# Tuning an antibody Fv against a YCII-related protein

The most distinctive residue in this site is a small serine, set on a helix among aspartates and glutamates, with arginines nearby. The target is a YCII-related domain-containing protein from Actinomycetes, possibly just one domain of it. All structures here are computed, and each effect reflects a model's rating of the interface, not a measurement.

Target: MYVILIDYTSELEDIDSALDAHGIWLNENYAAGRFLASGRREPRTGGVILAANRPREEIEAAVAKDPFALRGLAKHAIVEFHPSRVADDSLAKLFGD

Starting Fv: VH: QVQLQQSGAELSKPGASVKMSCKASGYTSTNFTMHWIKQRPGQGLEWIGYIWVKDGFTEYNQNFKDKATLTADKSSSTAYMELSSLTSEDSAVYYCARLGTEKSYWGQGTTLTVSS VL: DIQLTQSPSSLAVSAGDNVTMSCKSSQSLLNIFDGGLLLAWYQQKPGQSPKLLIYWASTRQSGVPDRFTGSGSGTDFTLTISRVQVEDLAIYYCHQLYKPLTFGGGTKLEIK

Predicted starting complex, target first:
Amino acid sequence: MYVILIDYTSELEDIDSALDAHGIWLNENYAAGRFLASGRREPRTGGVILAANRPREEIEAAVAKDPFALRGLAKHAIVEFHPSRVADDSLAKLFGD
Amino acid sequence: QVQLQQSGAELSKPGASVKMSCKASGYTSTNFTMHWIKQRPGQGLEWIGYIWVKDGFTEYNQNFKDKATLTADKSSSTAYMELSSLTSEDSAVYYCARLGTEKSYWGQGTTLTVSS
Amino acid sequence: DIQLTQSPSSLAVSAGDNVTMSCKSSQSLLNIFDGGLLLAWYQQKPGQSPKLLIYWASTRQSGVPDRFTGSGSGTDFTLTISRVQVEDLAIYYCHQLYKPLTFGGGTKLEIK
């Protein structure tokens, strides 16, 4: 599964001008089961997305369609990891490892 | 510091067109947005639309789609708004602005008077 | 499109009074990416450009006195000004950032 790190490279005003389009993109990826959780960083320097155990190429293709990527407003890093320990059995089923 | 400098007051006749400008200074990237807002005397604020200065992509409030045309010159960091087929309803102060959730920057406004 | 309805349209109060004004949104302003309420309050003094007072419904902008309080949830938002001062004479607008961007009709605050 993946952690997607979003780092803003533009002013927040310009990020915010794309915020509604980014929200639509998030909803599409939640509906497709690619994304499990997401939120802003504190302080507001970017975001974090927890992505499901899908082929890496599928996650890379989804990230490339982020309006923040298409407008050149942010950089994305995709960190693949394999969960080996989880807090309870319900989380283990969600992560698929 | 980001500053927005708008062009001077305009006096126009009904049926004419007018083009006003908004120059962004203190901002080194061409990858930014500029919003335009109308305010008639004693009235509220209306969003006209916005432009991405880098590639000229625009979105408009439907009420202004046949009234306003937004353009930009990325080499000078300047946004433009043209208003066509002027009527007395177009007499207003027009602001350019950078609008975010946590910050905003507003130009000083351009007053347009359309006299019959 | 998201419509913002402000009430009252105007208020006339004495210095030292507390005032409350309302903004109602036709749709929820909860932002799914940031988890916050995407509503701002602006102050516009005579002859000036609008100034951002409050963002995320309740967070004061730097330099805004703590007598300005924003609150609300979902669709119903309130701006409260405690111990109104003469310099608070302005029109107050609520504002939202989903396209098309909209402003409320404004609440004019006058000091008797």

H: and L: mark the antibody's heavy and light chains, each numbered sequentially, and unprefixed residues are the target's. Each variant is compared with the parent sequence, the best design up to that point.

## Variant 1

H:Thr33 to Leu is paired with L:Phe33 to Tyr. The threonine in CDR-H1 hydrogen-bonds to Asp14 and Ser17, while the phenylalanine in CDR-L1 rests against His22, Leu26 and Gly47.

The variant is predicted to bind worse. The tyrosine finds a hydrogen bond to Tyr8, but leucine has no hydroxyl, so its only hydrogen bond is through the backbone, to Asp14. Losing the threonine's polar contacts probably outweighs the gain.

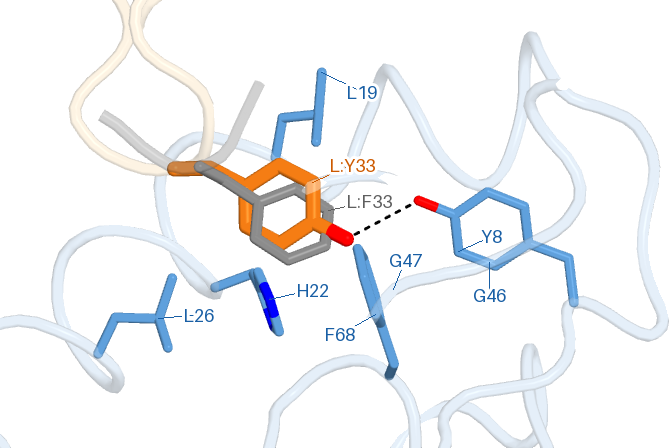
L:Phe33 to Tyr near Tyr8, Leu19, His22 and Leu26, with the old side chain gray, the new one orange and the target blue. Here and below, any dashes link polar atoms that lie close in one sampled model; only those that persist from model to model count as bonds in the text.

## Variant 2

H:Asp55 to Asn alters a CDR-H2 residue salt-bridged to Arg71, and H:Lys103 to Ser shortens a CDR-H3 residue that grazes Glu13.

Computed binding drops sharply, and the model cannot place the antibody reliably. Each change removes a charge facing an opposite one, so either could contribute.

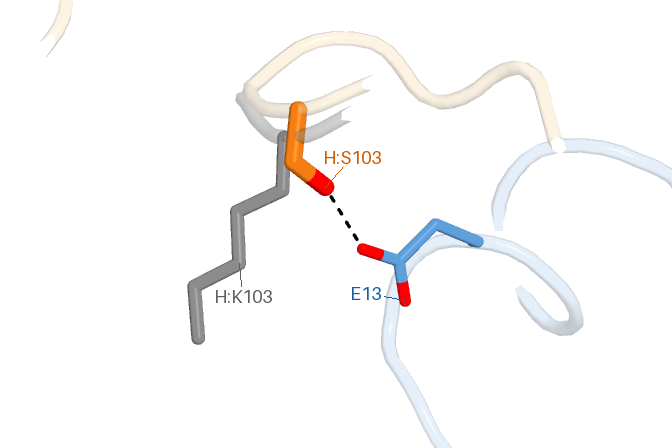
H:Lys103 to Ser beside Glu13.

## Variant 3

The changes are H:Glu102 to Tyr, H:Tyr105 to Arg and L:Asp34 to His. Both acids pair with Arg44, L:Asp34 also lies against Arg40, and H:Tyr105 leans on Glu13.

This is a poorer predicted binder. The new tyrosine meets Leu12 and the histidine reaches Leu19 and Arg40, but the arginine finds no stable partner. Arg44 loses its acidic partners and H:Arg98 its salt bridge to Glu13, so weaker charge pairing is a likely cause.

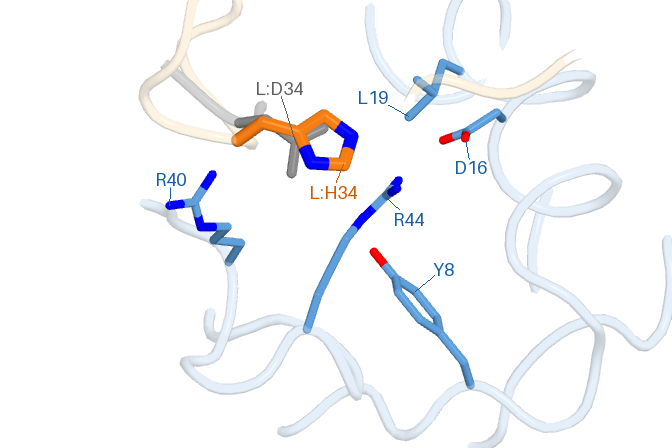
L:Asp34 to His with Leu19, Arg40 and Arg44.

## Variant 4

H:Asp55 to Gln and L:Asp34 to Gln replace the acids paired with Arg71 and Arg44, respectively.

The variant underperforms in silico. H:Gln55 only brushes Leu70 and Arg71, while L:Gln34 hydrogen-bonds to Tyr8, Arg40 and Arg44. Neutral amides may be incomplete substitutes for carboxylates beside these arginines.

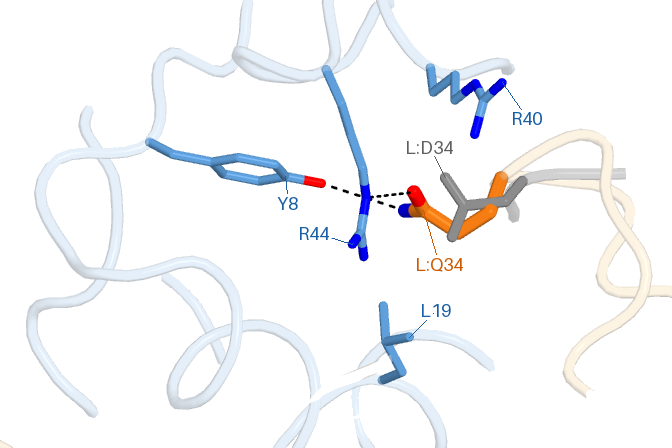
L:Asp34 to Gln among Tyr8, Leu19, Arg40 and Arg44.

## Variant 5

H:Phe57 to Arg comes with L:Tyr98 to Ser. The phenylalanine sits at the edge of Arg71, and the CDR-L3 tyrosine lies against Asp20.

The pair is predicted to destabilize the complex severely, leaving no dependable structure. The new arginine may repel Arg71, and serine may be too short to cover Asp20.

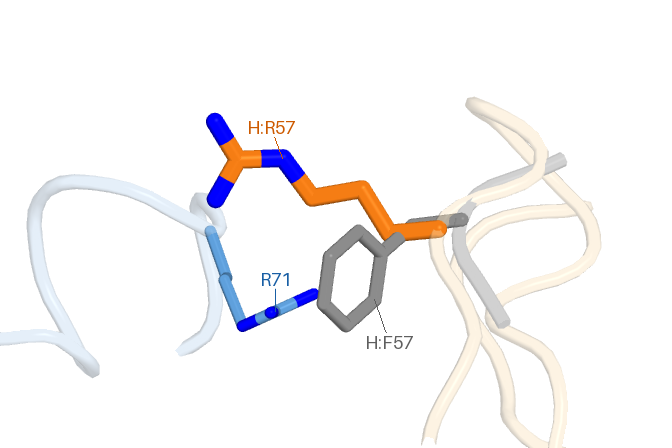
H:Phe57 to Arg next to Arg71.

## Variant 6

This variant combines H:Tyr50 to Thr, H:Leu99 to Phe and L:Lys99 to Gly. The tyrosine rests on Ser17, and the leucine skims Glu13, Asp16 and Ser17. The lysine bonds to the Ser17 backbone and forms a salt bridge with Asp20.

It is predicted to bind far worse, with no clear binding mode. All three changes surround Ser17, so they may together spoil the fit around that helix.

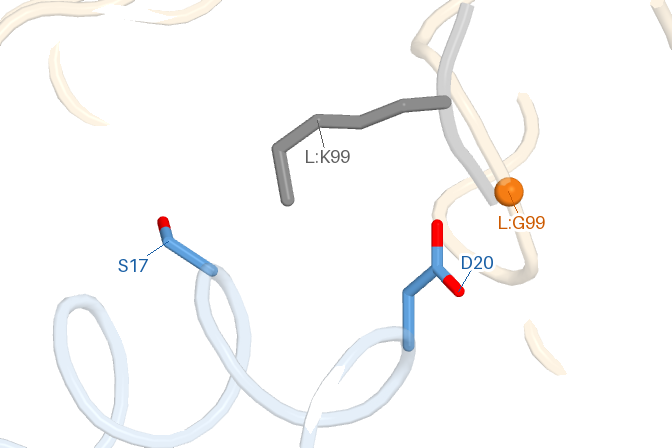
L:Lys99 to Gly by Ser17 and Asp20.

## Variant 7

Here we have H:Asn31 to Val, H:Gly100 to Arg and L:Asp34 to Phe. The asparagine hydrogen-bonds to the backbone of Arg71 and Gly72, the glycine lies close to Glu13 and Asp16, and the aspartate pairs with Arg44.

Computed binding falls steeply and the docking becomes uncertain. Valine and phenylalanine cannot reproduce the polar side-chain contacts, and arginine may not fit in the glycine's place.

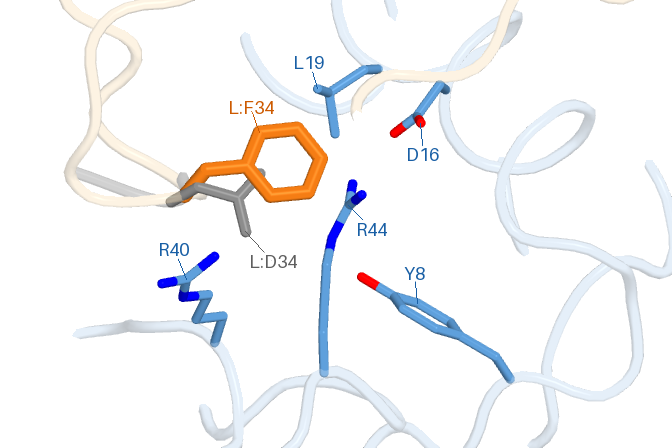
L:Asp34 to Phe, overlaid on the parent's pose, near Leu19, Arg40 and Arg44.

## Variant 8

H:Thr101 to Ser trims a residue that hydrogen-bonds to Asp16 through both backbone and side chain. L:Gln61 to Asp changes a CDR-L2 position with no consistent target contact.

Predicted binding is essentially unchanged, so the parent stays. Serine keeps the bonds to Asp16 and also reaches Arg44, while L:Asp61 remains out of contact. The threonine's methyl group appears dispensable.

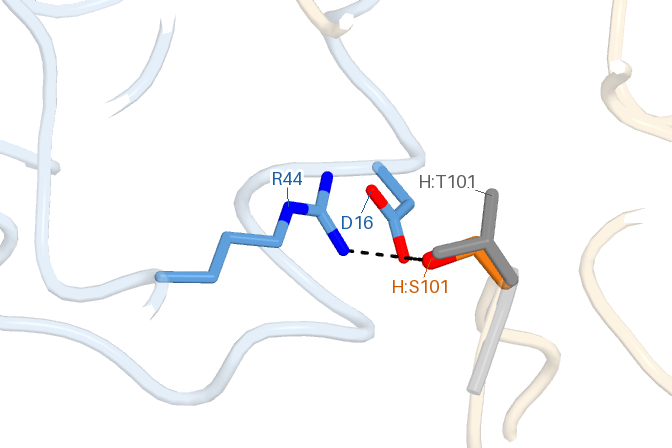
H:Thr101 to Ser with Asp16 and Arg44.

## Variant 9

H:Trp52 to Leu, H:Asp55 to Trp and H:Leu99 to His go in together. The original tryptophan spans Asp14, Ser17, Arg71 and Leu73, the aspartate pairs with Arg71, and the leucine lightly touches the Ser17 helix.

The result is a much poorer predicted binder that the model cannot position with confidence. A broad packing surface and a charge are removed together, and their effects cannot be separated.

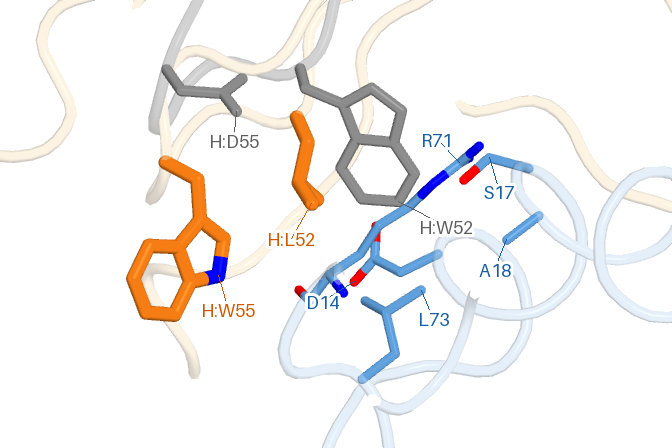
H:Trp52 to Leu and H:Asp55 to Trp near Asp14, Ser17, Arg71 and Leu73.

## Variant 10

The changes are H:Tyr27 to Gln, H:Thr101 to Ile and H:Glu102 to Tyr. The old residues respectively graze Glu11, hydrogen-bond to Asp16 and pair with Arg44.

Computed binding goes down and the antibody shifts. The glutamine loses contact, isoleucine keeps the backbone bond to Asp16 but lacks a hydroxyl, and the new tyrosine lies against Leu12 and Arg44. L:Asp34 also lets go of Arg40 and Arg44. As in variant 3, stripping Arg44 of its acidic partners may be costly.

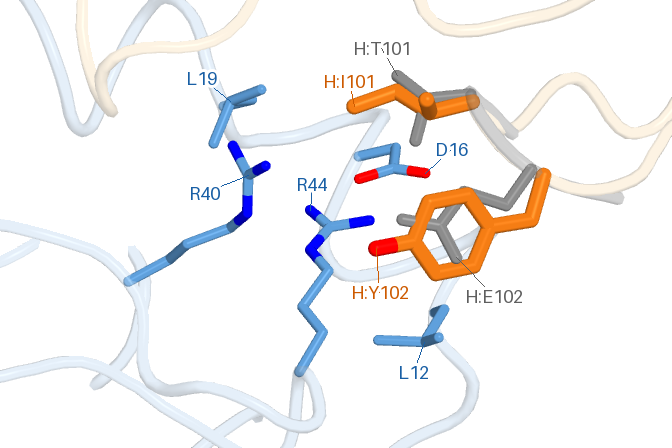
H:Glu102 to Tyr and H:Thr101 to Ile with Leu12, Asp16 and Arg44.

## Variant 11

H:Asn31 to Gln, H:Trp52 to Gln and L:Phe33 to Ser affect, in turn, the bonds to the Arg71 and Gly72 backbone, the packing from Asp14 to Leu73, and the ring against His22 and Leu26.

The variant performs about like the parent in silico and is not kept. H:Gln31 and L:Ser33 make only glancing contacts, and the salt bridges from H:Asp55 and L:Asp34 disappear. However, H:Gln52 and H:Tyr50 now hydrogen-bond to Arg71, and H:Phe57 settles against it. That rearrangement may compensate, suggesting there is more than one way to hold Arg71.

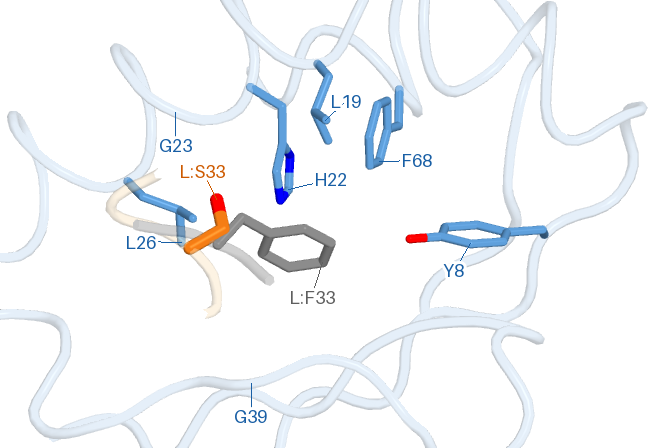
L:Phe33 to Ser near His22, Gly23, Leu26 and Gly39.

## Variant 12

H:Gly100 to Gln adds a side chain close to Glu13 and Asp16. L:Asp34 to Lys reverses the charge facing Arg40 and Arg44.

The variant underperforms badly in silico, with no trustworthy pose. Lysine would be expected to repel the arginines, and crowding at H:100 could be a problem shared with variant 7.

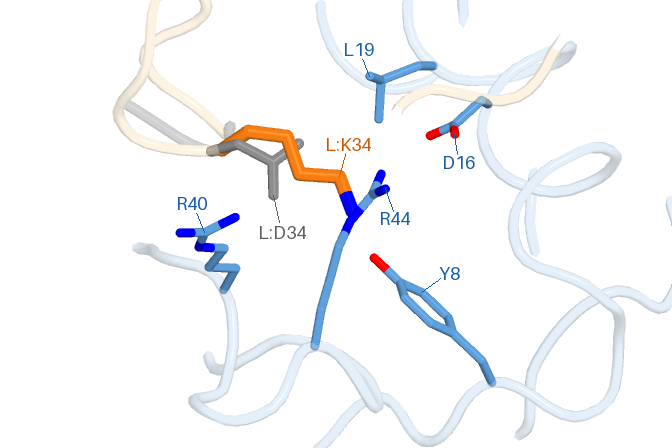
L:Asp34 to Lys, overlaid on the parent's pose, beside Arg40 and Arg44.

## Variant 13

H:Thr33 to Leu returns, now with H:Leu99 to Gln. The threonine bonds to Asp14 and Ser17, and the original leucine just reaches Glu13, Asp16 and Ser17.

Predicted binding is far worse, and no convincing complex emerges. The drop exceeds that of variant 1, hinting that H:Leu99 matters more than its light contacts suggest, perhaps by shaping CDR-H3.

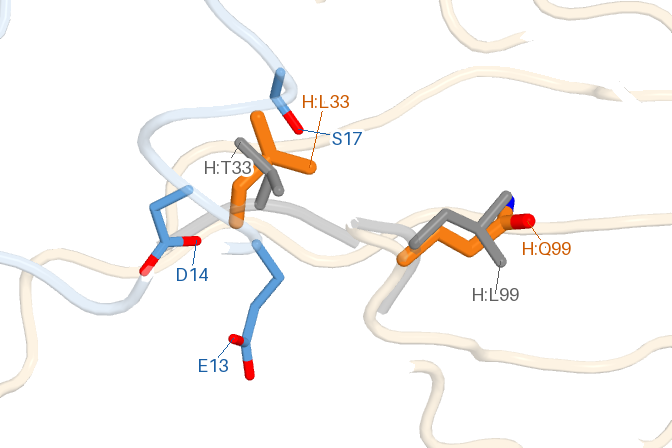
H:Thr33 to Leu and H:Leu99 to Gln with Glu13, Asp14 and Ser17.

## Variant 14

This one carries H:Trp52 to Phe, L:Ile32 to Phe and L:Lys99 to Ala. The tryptophan lies between the Ser17 helix and Arg71, the isoleucine brushes Gly23 and Asn27, and the lysine engages Ser17 and Asp20.

The set is predicted to destabilize the complex greatly, and its placement is unresolved. Phenylalanine offers neither tryptophan's breadth nor glutamine's hydrogen bonding, and L:Lys99 is shortened as in variant 6. Either could matter, as could the bulk at L:32.

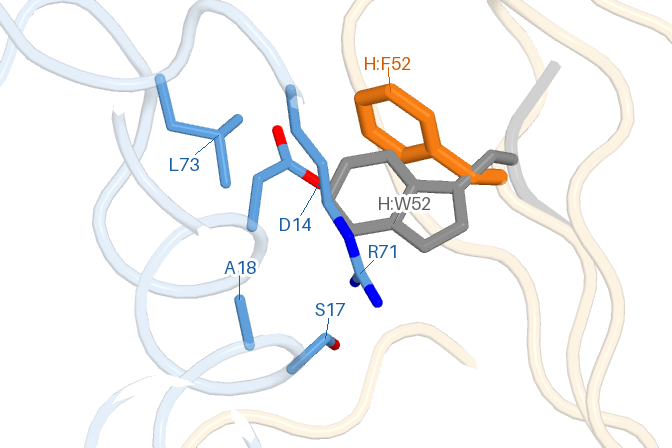
H:Trp52 to Phe among Asp14, Ser17, Arg71 and Leu73.

## Variant 15

H:Phe32 to Leu and H:Lys103 to Arg alter residues that make only faint contact, with Asp14 and Glu13 respectively.

The variant is predicted to bind better and becomes the parent sequence. Leucine remains marginal, but arginine forms salt bridges with Glu11 and Glu13. Its broad guanidinium group can span neighboring carboxylates more readily than lysine's amine, making it the likelier contributor, although it is not tested alone.

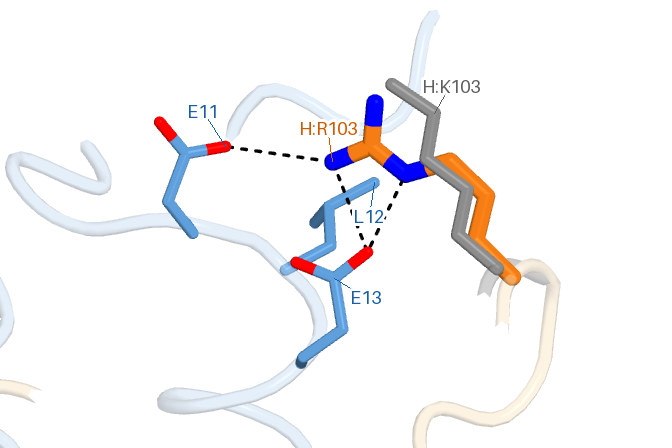
H:Lys103 to Arg with Glu11, Leu12 and Glu13.

## Variant 16

H:Met34 to Ile changes a residue with no regular target contact, and L:Asp34 to Glu lengthens an acid paired with Arg44.

Computed binding holds about level, and neither change is kept. Isoleucine stays out of contact. Glutamate preserves the salt bridge, touches Leu19 and makes a backbone hydrogen bond to Arg40. Meanwhile, the parent's contacts from H:Glu102 to Arg40 and from L:Leu38 to Leu19 vanish, so gains and losses may cancel.

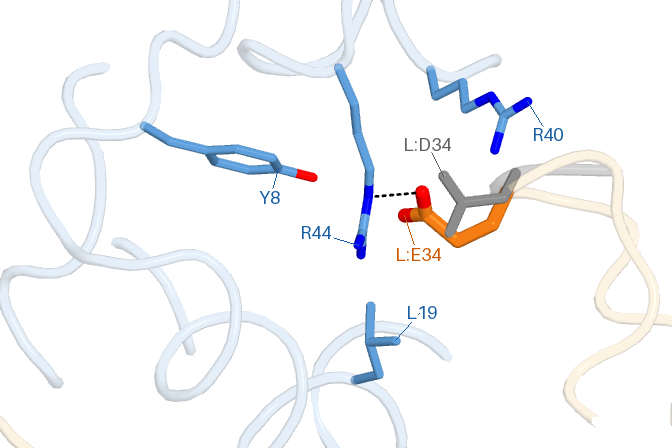
L:Asp34 to Glu near Leu19, Arg40 and Arg44.

## Variant 17

The changes are H:Glu102 to Arg, H:Arg103 back to Lys and L:Phe33 to Leu. In the parent, the glutamate pairs with Arg40 and Arg44, and the arginine with Glu11 and Glu13. The phenylalanine contacts His22, Leu26 and Gly47 and shares a backbone hydrogen bond with Arg40.

This is a far poorer predicted binder, without a reliable orientation. Charge reversal at H:102 is the main suspect, since the starting design accommodates lysine at H:103 and variant 11 tolerates losing the L:33 ring.

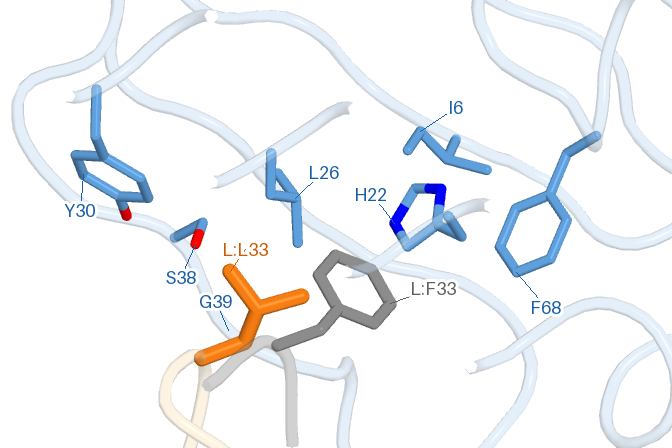
L:Phe33 to Leu, overlaid on the parent's pose, near His22, Leu26 and Gly39.

## Variant 18

L:Asp34 to Glu is combined with L:Leu97 to Phe and L:Tyr98 to His. The aspartate pairs with Arg44, the leucine has no lasting target contact, and the tyrosine rests on Asp20.

The variant outperforms the parent in silico, and all three changes are kept. Glutamate repeats its contacts from variant 16, phenylalanine grazes Asp20, and histidine hydrogen-bonds to Asp20. L:Trp56 now lies against Arg40, although the salt bridges from L:Lys99 to Asp20 and from H:Glu102 to Arg40 are lost. Since glutamate brings no clear gain in variant 16, the CDR-L3 changes or the combination probably explain the improvement.

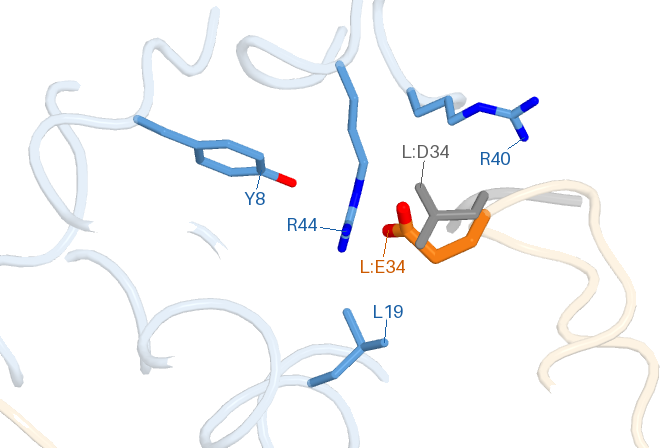
L:Asp34 to Glu with Tyr8, Leu19, Arg40 and Arg44.

## The resulting design

Variant 18 is the best overall, carrying H:Phe32 to Leu, H:Lys103 to Arg, L:Asp34 to Glu, L:Leu97 to Phe and L:Tyr98 to His. It is predicted to bind far better than the starting Fv, with a confidently modelled interface.

Final Fv: VH: QVQLQQSGAELSKPGASVKMSCKASGYTSTNLTMHWIKQRPGQGLEWIGYIWVKDGFTEYNQNFKDKATLTADKSSSTAYMELSSLTSEDSAVYYCARLGTERSYWGQGTTLTVSS VL: DIQLTQSPSSLAVSAGDNVTMSCKSSQSLLNIFEGGLLLAWYQQKPGQSPKLLIYWASTRQSGVPDRFTGSGSGTDFTLTISRVQVEDLAIYYCHQFHKPLTFGGGTKLEIK

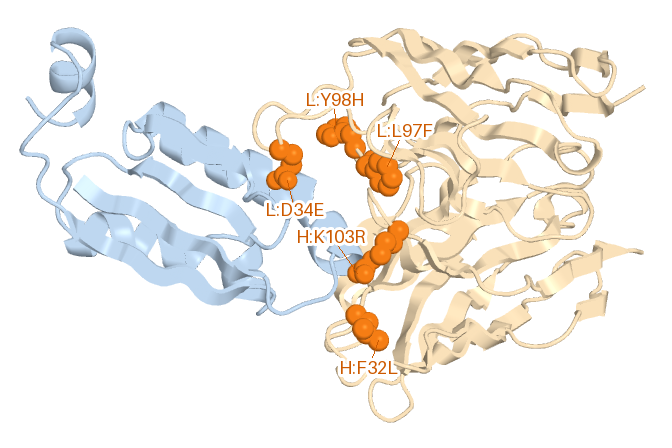
The final complex, with the target pale blue, the antibody pale orange and side chains that differ from the start as orange spheres.

## What the target wants

The predictions favor polar partners along the Ser17 helix. H:Thr33 and H:His35 hydrogen-bond to Ser17, with H:Tyr50 and H:Trp52 packed around it. Asp16 suits a small hydroxyl side chain at H:101, and Asp20 suits histidine at L:98 alongside lysine at L:99.

They also favor matched charges: arginines at H:98 and H:103 for Glu11, Glu13 and Asp14, and acids at H:102 and L:34 for Arg44. Arg71 is held by H:Asp55 and H:Trp52, though a hydrogen-bonding arrangement with glutamine at H:52 fares comparably.

The models argue against neutralizing or reversing those acids, putting leucine at H:33, replacing H:Leu99, enlarging H:Gly100 or shortening L:Lys99. Every variant combines several changes, so these preferences for individual positions remain inferences.